# Antibody side chains at a helix and strand of a DUF3764 protein

The site on this bacterial DUF3764 domain-containing protein posed a mixed chemical problem. A helix carrying both glutamates and methionines lay beside a largely hydrophobic strand, so an antibody Fv had to cover nonpolar surface without leaving nearby charges short of water or partners. All structures and binding effects described here were computed rather than measured, and may be mistaken.

Target sequence: MRLLMNAELSKTYADWKKVYDGHKWARDEANMKEILVGWCEEDQRIHVCFEVESMEVMEKFMEKHAEVIASSGHKQETTVVKILSDS

Starting design: VH: QVQLVESGGGVVRPGRSLRLSCAASGFSMIFYTFNWVRQAPGKGLEWVAYISMDSKTKYYRDSVKGRFTISRDDSKNTLYLQMNSLRTEDTAVYYCARAFALYGPRKNLYQLLSVWGLGTTVTVSS VL: DIVMTQSPLSLSVTPGEPASISCRSSQSLVNSLGDNYLDWYLQKPGHSPQLLIYLASKRFSGVPDRFSGSGSGTEYTLKISRVEAEDVGVYYCMQQYEWPLTFGQGTKLEIK

Here is the predicted structure of the unmutated complex.
């Protein structure tokens, strides 16, 4: 399934992106395939789209890696996750 | 161990107030939405209230609107239900439930309600 | 509000035999992507509810594969291929298509 996440940052996008890129090993371990990642100037939020097996995979990933995600500047309480069509 | 434990139930007269607490352990609340669900003696499950991750969106069943307030304190890992102007029909076991939430089309919220508390009993009688 | 109607309200099953529980909604629970916003829960005697099936057909982690969910639109079915003693309790369907969230009346499963 495809999940589109967006959230606010407490740091710059460049600072967030360094942590995100360094965390690819964790996404690979969870079989989370990146479709896109970027910063939206209009809404001042990151937007990240993943291909994942299930909602449970995304939930477990976010809980397991909570400290790394918080250290990136990702404001967890602002997170919105949307279900997209498969294509 | 992921766990939810409710407390604050008791026996009260109609018109009184109670505050329920739901203590979370083994996880951080900031990743989750929460609901209160109740069950009257010998009856089925009834949804009561919802709160979003940032506490900005709250929903209530019609019969409790204006009387009940859901809130959360993520720094204390605790969810609350303030119940004012209690009625006999509010008599139930109250469960808190943790959910991982996603949005579908037309802002349809879908919640994976996978972790439930042990329940706390509220009895409202004369 | 969406009304959820379960059938039967009670059933008694010989161990090892199949069971089937129906849930009907007063309106469609399908979104434009084809997702069915219906869940199934089991409440064992003296316990809190536990999630069995989500999105009508997806088994929650740790739920035995003898449990399966199917259906779409307004009609949904929970099946247990071989009932075991630990399956006794009350089964609820719940819709999440719109607020307020609503449950079916429950189906009590007993062992003969």
């Amino acid at each position: 399934m495809r999940l589109l996440m967006n959230a606010e940052l407490s740091k710059t996008y460049a600072d967030w992106k360094k942590v995100y890129d360094g965390h690819k090993w964790a996404r690979d371990e969870a079989n989370m395939k990146e479709i896109l990642v970027g910063w939206c100037e209009e809404d001042q939020r990151i937007h990240v789209c993943f291909e994942v097996e299930s909602m449970e995979v995304m939930e477990k990933f976010m809980e397991k890696h909570a400290e790394v995600i918080a250290s990136s500047g990702h404001k967890q309480e602002t997170t919105v996750v949307k279900i997209l069509s498969d294509s | 161990q992921v766990q939810l434990v409710e407390s604050g139930g008791g026996v009260v007269r109609p018109g009184r107030s109670l505050r329920l607490s739901c203590a979370a352990s083994g996880f951080s609340m900031i990743f989750y939405t929460f609901n209160w669900v109740r069950q009257a003696p010998g009856k089925g499950l009834e949804w009561v209230a919802y709160i979003s991750m940032d506490s900005k969106t709250k929903y209530y069943r019609d019969s409790v609107k204006g009387r009940f307030t859901i809130s959360r304190d993520d720094s204390k890992n605790t969810l609350y239900l303030q119940m004012n102007s209690l009625r006999t029909e509010d008599t139930a076991v109250y469960y808190c439930a943790r959910a991982f939430a996603l949005y579908g089309p037309r802002k349809n919220l879908y919640q994976l309600l996978s972790v439930w508390g042990l329940g706390t009993t509220v009895t409202v009688s004369s | 509000d969406i009304v959820m109607t379960q059938s039967p309200l009670s059933l008694s099953v010989t161990p090892g035999e199949p069971a089937s529980i129906s849930c009907r909604s007063s309106q469609s629970l399908v979104n434009s992507l084809g997702d069915n916003y219906l869940d199934w829960y089991l409440q064992k005697p003296g316990h809190s509810p536990q999630l069995l099936i989500y999105l009508a057909s997806k088994r929650f982690s740790g739920v035995p594969d003898r449990f399966s969910g199917s259906g779409s639109g307004t009609e949904y079915t929970l099946k247990i291929s071989r009932v075991e003693a630990e399956d006794v309790g009350v089964y609820y369907c719940m819709q999440q298509y719109e607020w307020p969230l609503t449950f079916g009346q429950g189906t009590k499963l007993e062992i003969k």

Antibody residues carry H: or L: for the heavy or light chain, and target residues have no prefix. Numbering is sequential along each chain.

## 1. L:Y37I

With L:Y37I in CDR-L1, predicted affinity fell, and the start remained the working design. The tyrosine had made no stable contact with the target, and the variant could not be placed reliably, so contacts did not explain the loss. The ring may have supported neighbouring loops in a way that the smaller, branched isoleucine could not.

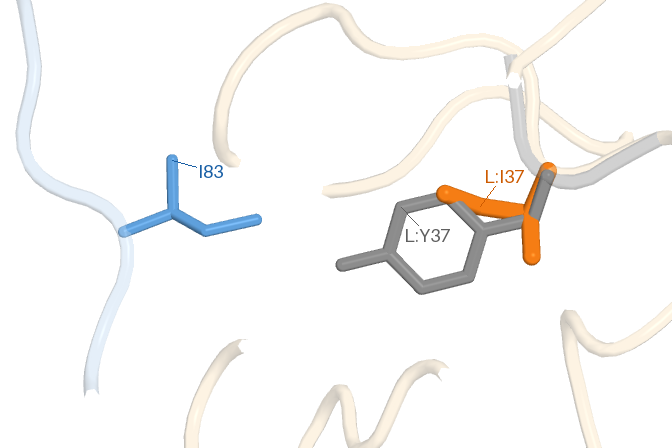
L:Y37I near I83, overlaid on the earlier design's pose, with the old side chain gray, the new one orange and the target blue. The close-ups each come from a single predicted structure, whose polar contacts are dashed; the text follows the consensus of the predictions, so the two can differ.

## 2. H:F100I and L:Y54I

Pairing H:F100I with L:Y54I lowered predicted affinity sharply, and neither edit was kept. H:F100 in CDR-H3 had rested against M58, E59 and M62, while framework residue L:Y54 had packed against E56 and hydrogen-bonded to it. The variant's binding geometry was uncertain. Removing both rings from the helix plausibly spoiled the fit, but their effects could not be separated.

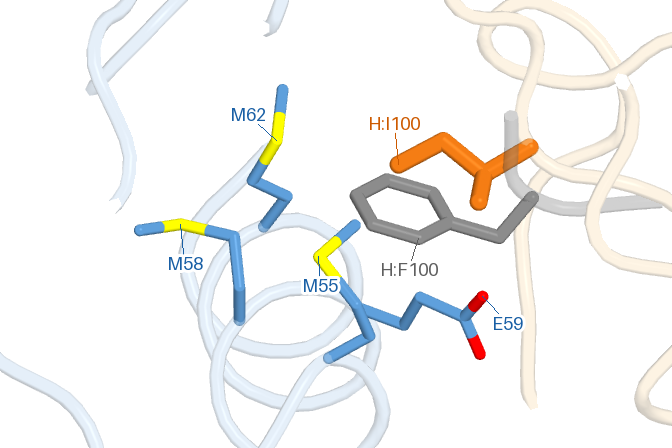
H:F100I beside M55, M58, E59 and M62.

## 3. L:F60Y

L:F60Y in CDR-L2 raised predicted affinity and entered the working design. The ring still lay against E56, and the tyrosine added hydrogen bonds to E59 and K60. A hydroxyl can both donate and accept hydrogen bonds, which probably suited this charged patch.

Elsewhere, H:F31 reached I69, H:L112 met M55, and H:F100 lost M62. H:Y32 exchanged its E59 packing and E63 hydrogen bond for a bond to the E59 backbone.

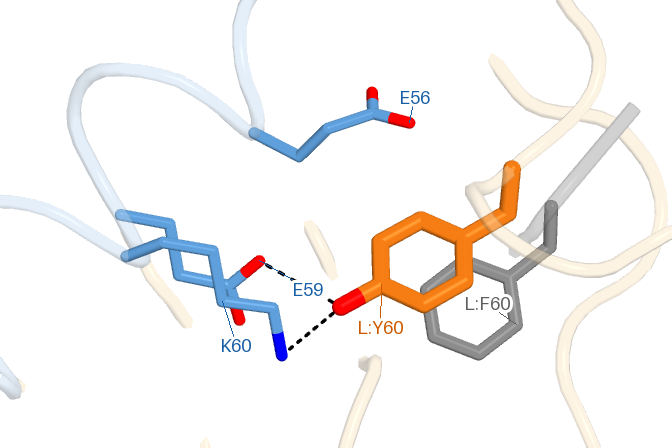
L:F60Y with E56, E59 and K60.

## 4. L:Y54F

After L:Y54F, predicted affinity fell steeply, so the tyrosine stayed. It had contacted M55 in the working design and hydrogen-bonded to E56 in the start. Because phenylalanine lacks only the hydroxyl, the result suggested an important polar role for that group. No dependable model of the variant complex emerged to confirm this.

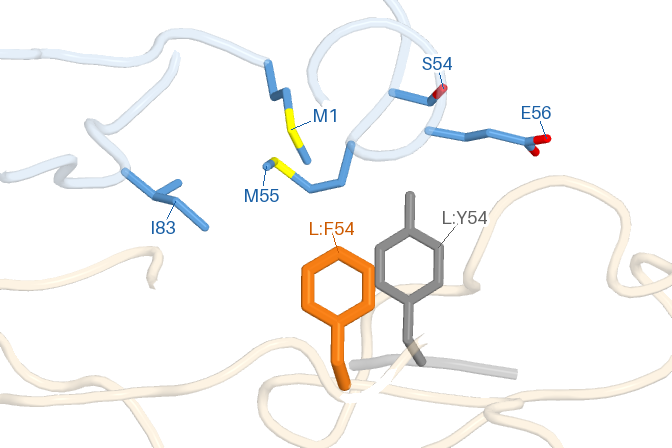
L:Y54F among M1, S54, M55, E56 and I83.

## 5. H:F27L

The CDR-H1 edit H:F27L reduced predicted affinity and was dropped. Leucine packed against E63, which phenylalanine had only grazed, but H:Y32 lost its hydrogen bond to the E59 backbone. A nonpolar contact with glutamate was probably poor compensation for disturbing the loop.

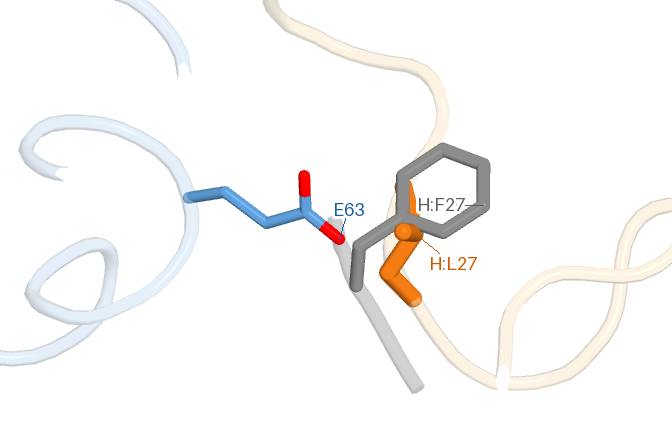
H:F27L next to E63.

## 6. H:M53Q

With H:M53Q in CDR-H2, predicted affinity rose greatly, and the variant became the working design. Methionine had leaned on T79, whereas glutamine lay against E77 and hydrogen-bonded to the T79 backbone. L:L55 also gained contact with M55. An amide of similar reach appeared to suit the polar approach to the strand better than a thioether.

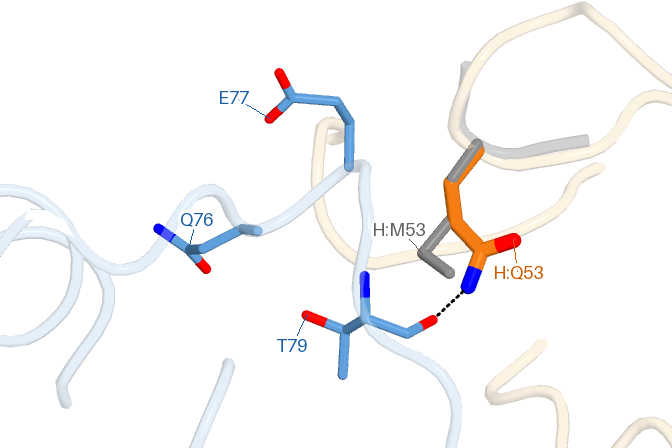
H:M53Q with Q76, E77 and T79.

## 7. H:K56R

H:K56R left predicted affinity essentially unchanged and was not adopted. Neither residue engaged the target consistently from this CDR-H2 position. The edit conserved the positive charge, and the guanidinium group apparently found no partner.

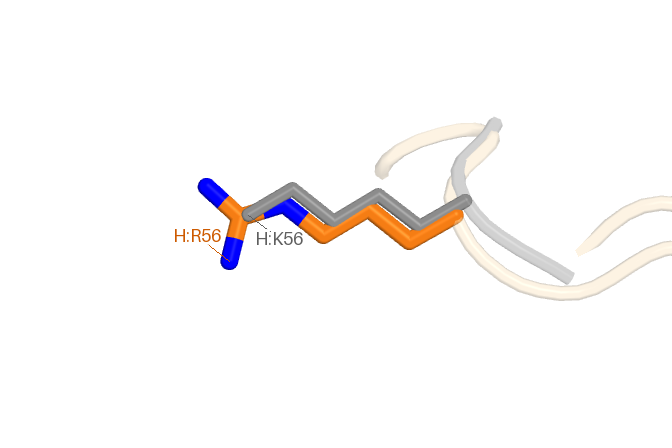
H:K56R, with no target residue near enough to be drawn.

## 8. H:L102W

The CDR-H3 edit H:L102W brought a fall in predicted affinity, and leucine was retained. It had occupied a hydrophobic patch formed by target residues L3, M55, V81 and I83. Tryptophan kept all but L3, while H:Y110, H:L112 and L:Y54 each lost contact with M55. The bulky indole may have pushed its neighbours away from that methionine.

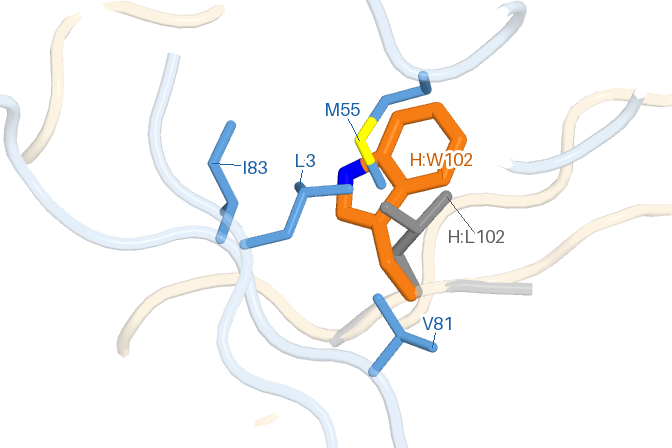
H:L102W against target residues L3, M55, V81 and I83.

## 9. H:G104L and H:K107G

Together, H:G104L and H:K107G raised predicted affinity, and both CDR-H3 edits were carried forward. The new leucine packed against I83 where glycine had made no lasting contact, although H:L102 lost target residue L3. Position H:107 had no steady partner before or after. Extra hydrophobic cover on the strand was a plausible cause, but glycine could also have helped through loop flexibility or charge removal, and neither edit was tested alone.

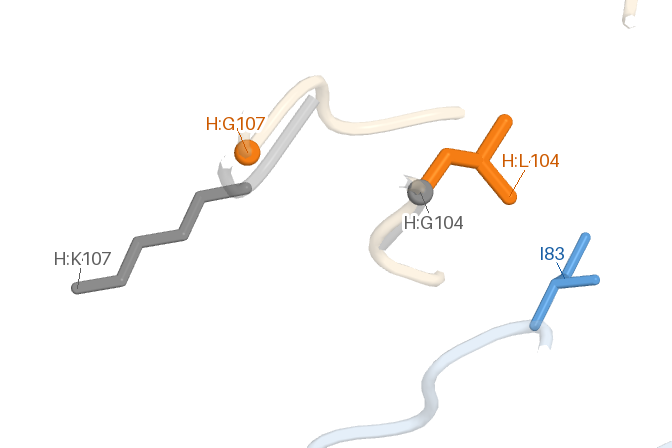
H:G104L and H:K107G, shown with I83.

## 10. H:R98K

H:R98K in CDR-H3 caused a large fall in predicted affinity and was rejected. Lysine preserved the salt bridges to E59 and E63 and avoided arginine's close approach to the like-charged K60. However, H:V2 lost E63, and H:Y32 lost its hydrogen bonds to the E59 and E63 backbone, packing against E59 instead. Charge alone seemed insufficient, perhaps because arginine's broad, planar guanidinium group also held the helix in position for its neighbours.

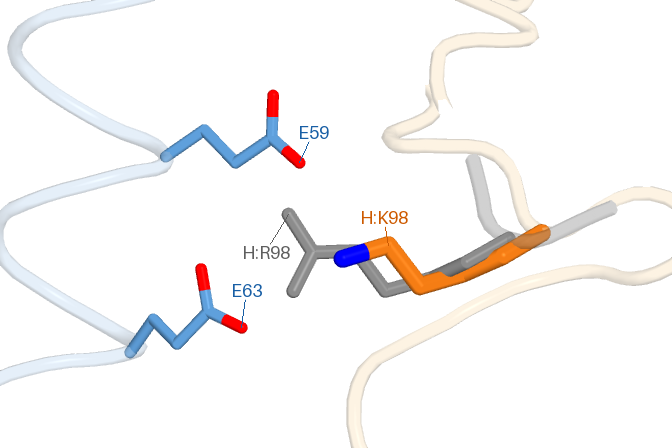
H:R98K with E59 and E63.

## 11. H:L112V and L:Y54W

When H:L112V was combined with L:Y54W, predicted affinity fell sharply, leaving the working design as it was. Both new residues still touched M55, but tryptophan lacked the tyrosine's packing and hydrogen bond with E56. H:V2 lost E63, and H:Y32 traded its bonds to the helix backbone for a different hydrogen bond to E63. The result matched the earlier sensitivity of L:Y54, although the shorter valine in CDR-H3 may have contributed.

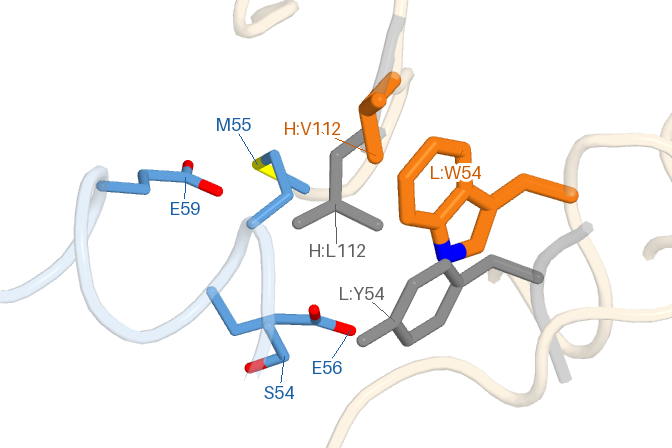
L:Y54W and H:L112V with S54, M55, E56 and E59.

## 12. H:F31G and H:Y110F

With H:F31G and H:Y110F, predicted affinity held roughly level, and the pair was not kept. H:F31 in CDR-H1 had packed against M62 and T79, whereas glycine only brushed M62, Q76 and E77. H:Y32 and H:F100 gained contact with M62, possibly making up for the missing ring. In CDR-H3, H:F110 maintained the M55 contact, suggesting that this packing did not need the hydroxyl.

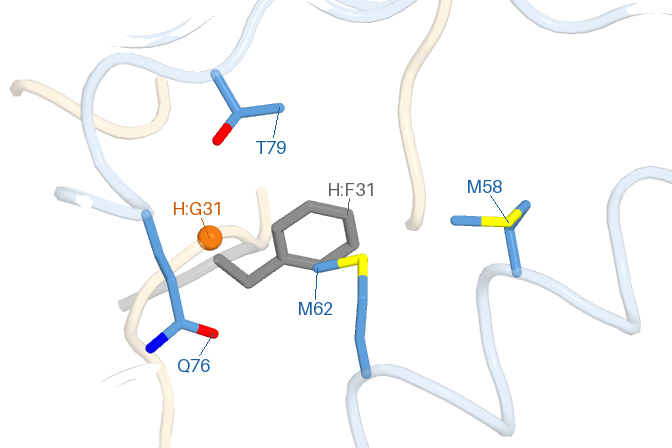
H:F31G near M58, M62, Q76 and T79.

## 13. H:R106K

The edit H:R106K made little difference to predicted affinity, and arginine remained. Although it lay in CDR-H3, neither side chain formed a persistent target contact. That probably explained why the exchange was tolerated here but costly at H:R98.

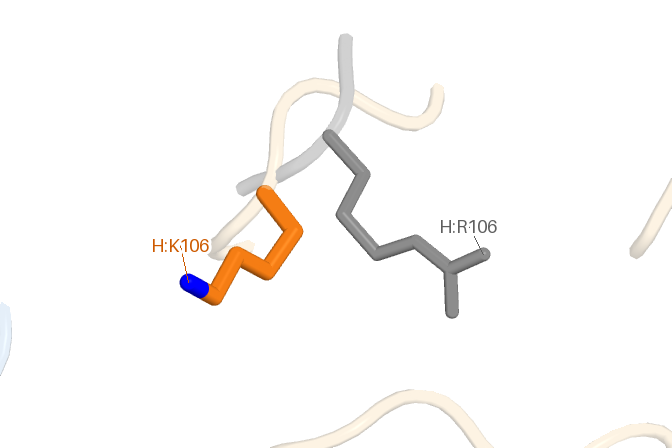
H:R106K, with no target residue within drawing distance.

## 14. H:Y32K

H:Y32K in CDR-H1 sent predicted affinity far lower and was discarded. Lysine formed a salt bridge with E63 in place of the tyrosine's hydrogen bonds to the E59 and E63 backbone. Contacts were lost between H:V2 and E63, H:D54 and E77, and H:F100 and M55. Others appeared between H:F31 and Q76, L:K58 and M1, and L:S61 and K60. Such scattered changes suggested that the antibody had shifted, and that another salt bridge could not replace the tyrosine's hold on the helix.

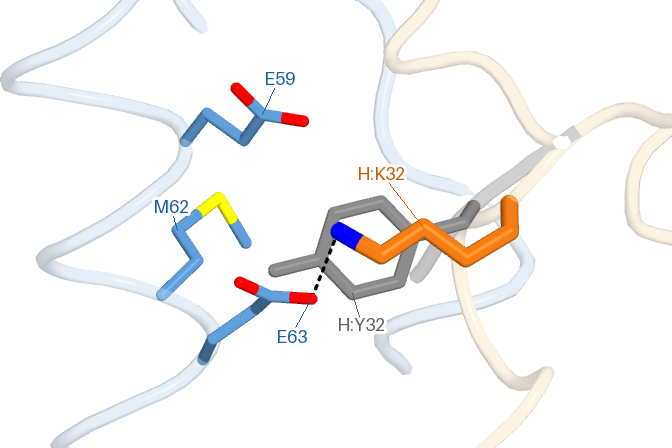
H:Y32K alongside E59, M62 and E63.

## 15. H:L102F

After H:L102F, predicted affinity stayed about the same, and the working design kept leucine. Phenylalanine covered the same residues, M55, V81 and I83, while H:Y110 and H:L112 lost M55. Those losses had also occurred with tryptophan, so they were unlikely to explain its penalty alone. The patch seemed to accept a phenyl ring more readily than the larger indole, which had also separated L:Y54 from M55.

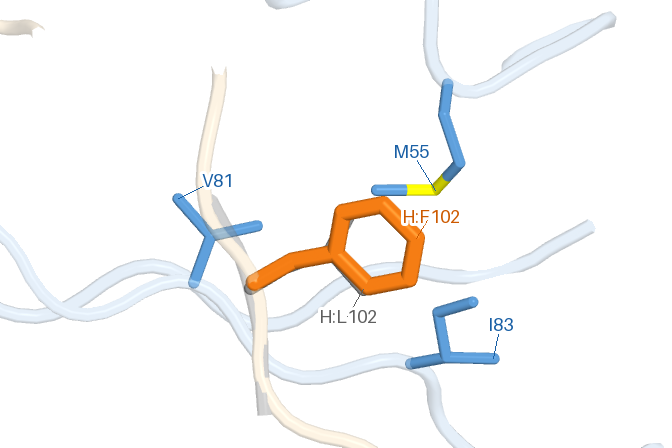
H:L102F against M55, V81 and I83.

## 16. H:Q53N and H:A101I

Combining H:Q53N with H:A101I produced a steep fall in predicted affinity, and both were set aside. In the working design, H:Q53 had packed against E77, by then without its T79 hydrogen bond, and H:A101 in CDR-H3 had only skimmed V81. The variant had no reliable bound arrangement. Asparagine may have been too short, or isoleucine too bulky beside the strand, but neither explanation was isolated.

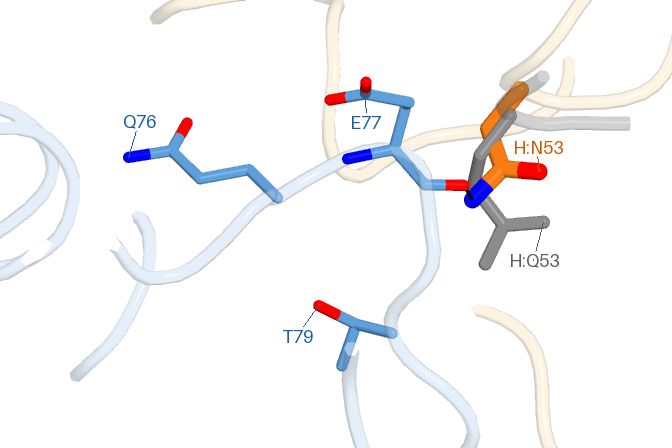
H:Q53N near Q76, E77 and T79.

## The final design and the target's preferences

Variant 9 was the best overall. It carried L:F60Y, H:M53Q, H:G104L and H:K107G, with a confidently modelled interface and predicted affinity far above that of the start.

Final design: VH: QVQLVESGGGVVRPGRSLRLSCAASGFSMIFYTFNWVRQAPGKGLEWVAYISQDSKTKYYRDSVKGRFTISRDDSKNTLYLQMNSLRTEDTAVYYCARAFALYLPRGNLYQLLSVWGLGTTVTVSS VL: DIVMTQSPLSLSVTPGEPASISCRSSQSLVNSLGDNYLDWYLQKPGHSPQLLIYLASKRYSGVPDRFSGSGSGTEYTLKISRVEAEDVGVYYCMQQYEWPLTFGQGTKLEIK

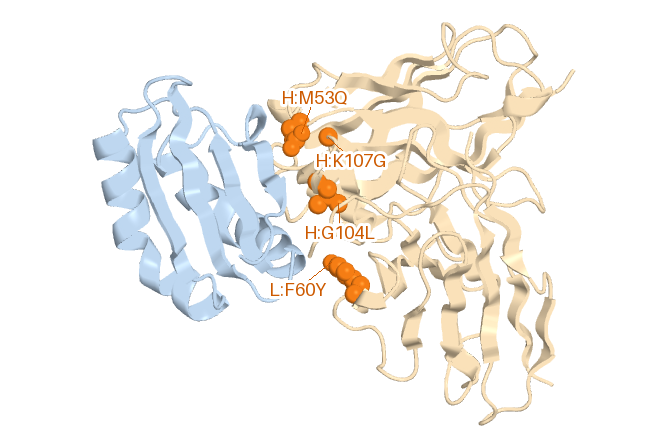
The final complex, with the target pale blue, the antibody pale orange and side chains that differ from the start as orange spheres.

Along the charged face of the helix, the predictions favored specific polar groups: arginine at H:98 for E59 and E63, and tyrosines at H:32 for the backbone, L:54 for E56, and L:60 for E59 and K60. Near E77, they preferred glutamine to methionine at H:53.

Over M55 and the strand, they favored a hydrophobic CDR-H3, with phenylalanine at H:100, leucine or phenylalanine at H:102, and leucine at H:104 in combination with glycine at H:107. H:Y110 and H:L112 added cover on M55, while the H:Y103 backbone paired with that of V81 and I83.

Conservative exchanges at H:56 and H:106 were tolerated, as was H:F31G together with H:Y110F. The predictions argued against lysine at H:32 or H:98 despite the acidic surface, tryptophan at H:102, and loss of the L:Y54 hydroxyl. They also favored keeping the aromatic rings at H:27 and L:37, even though these made little direct contact with the target.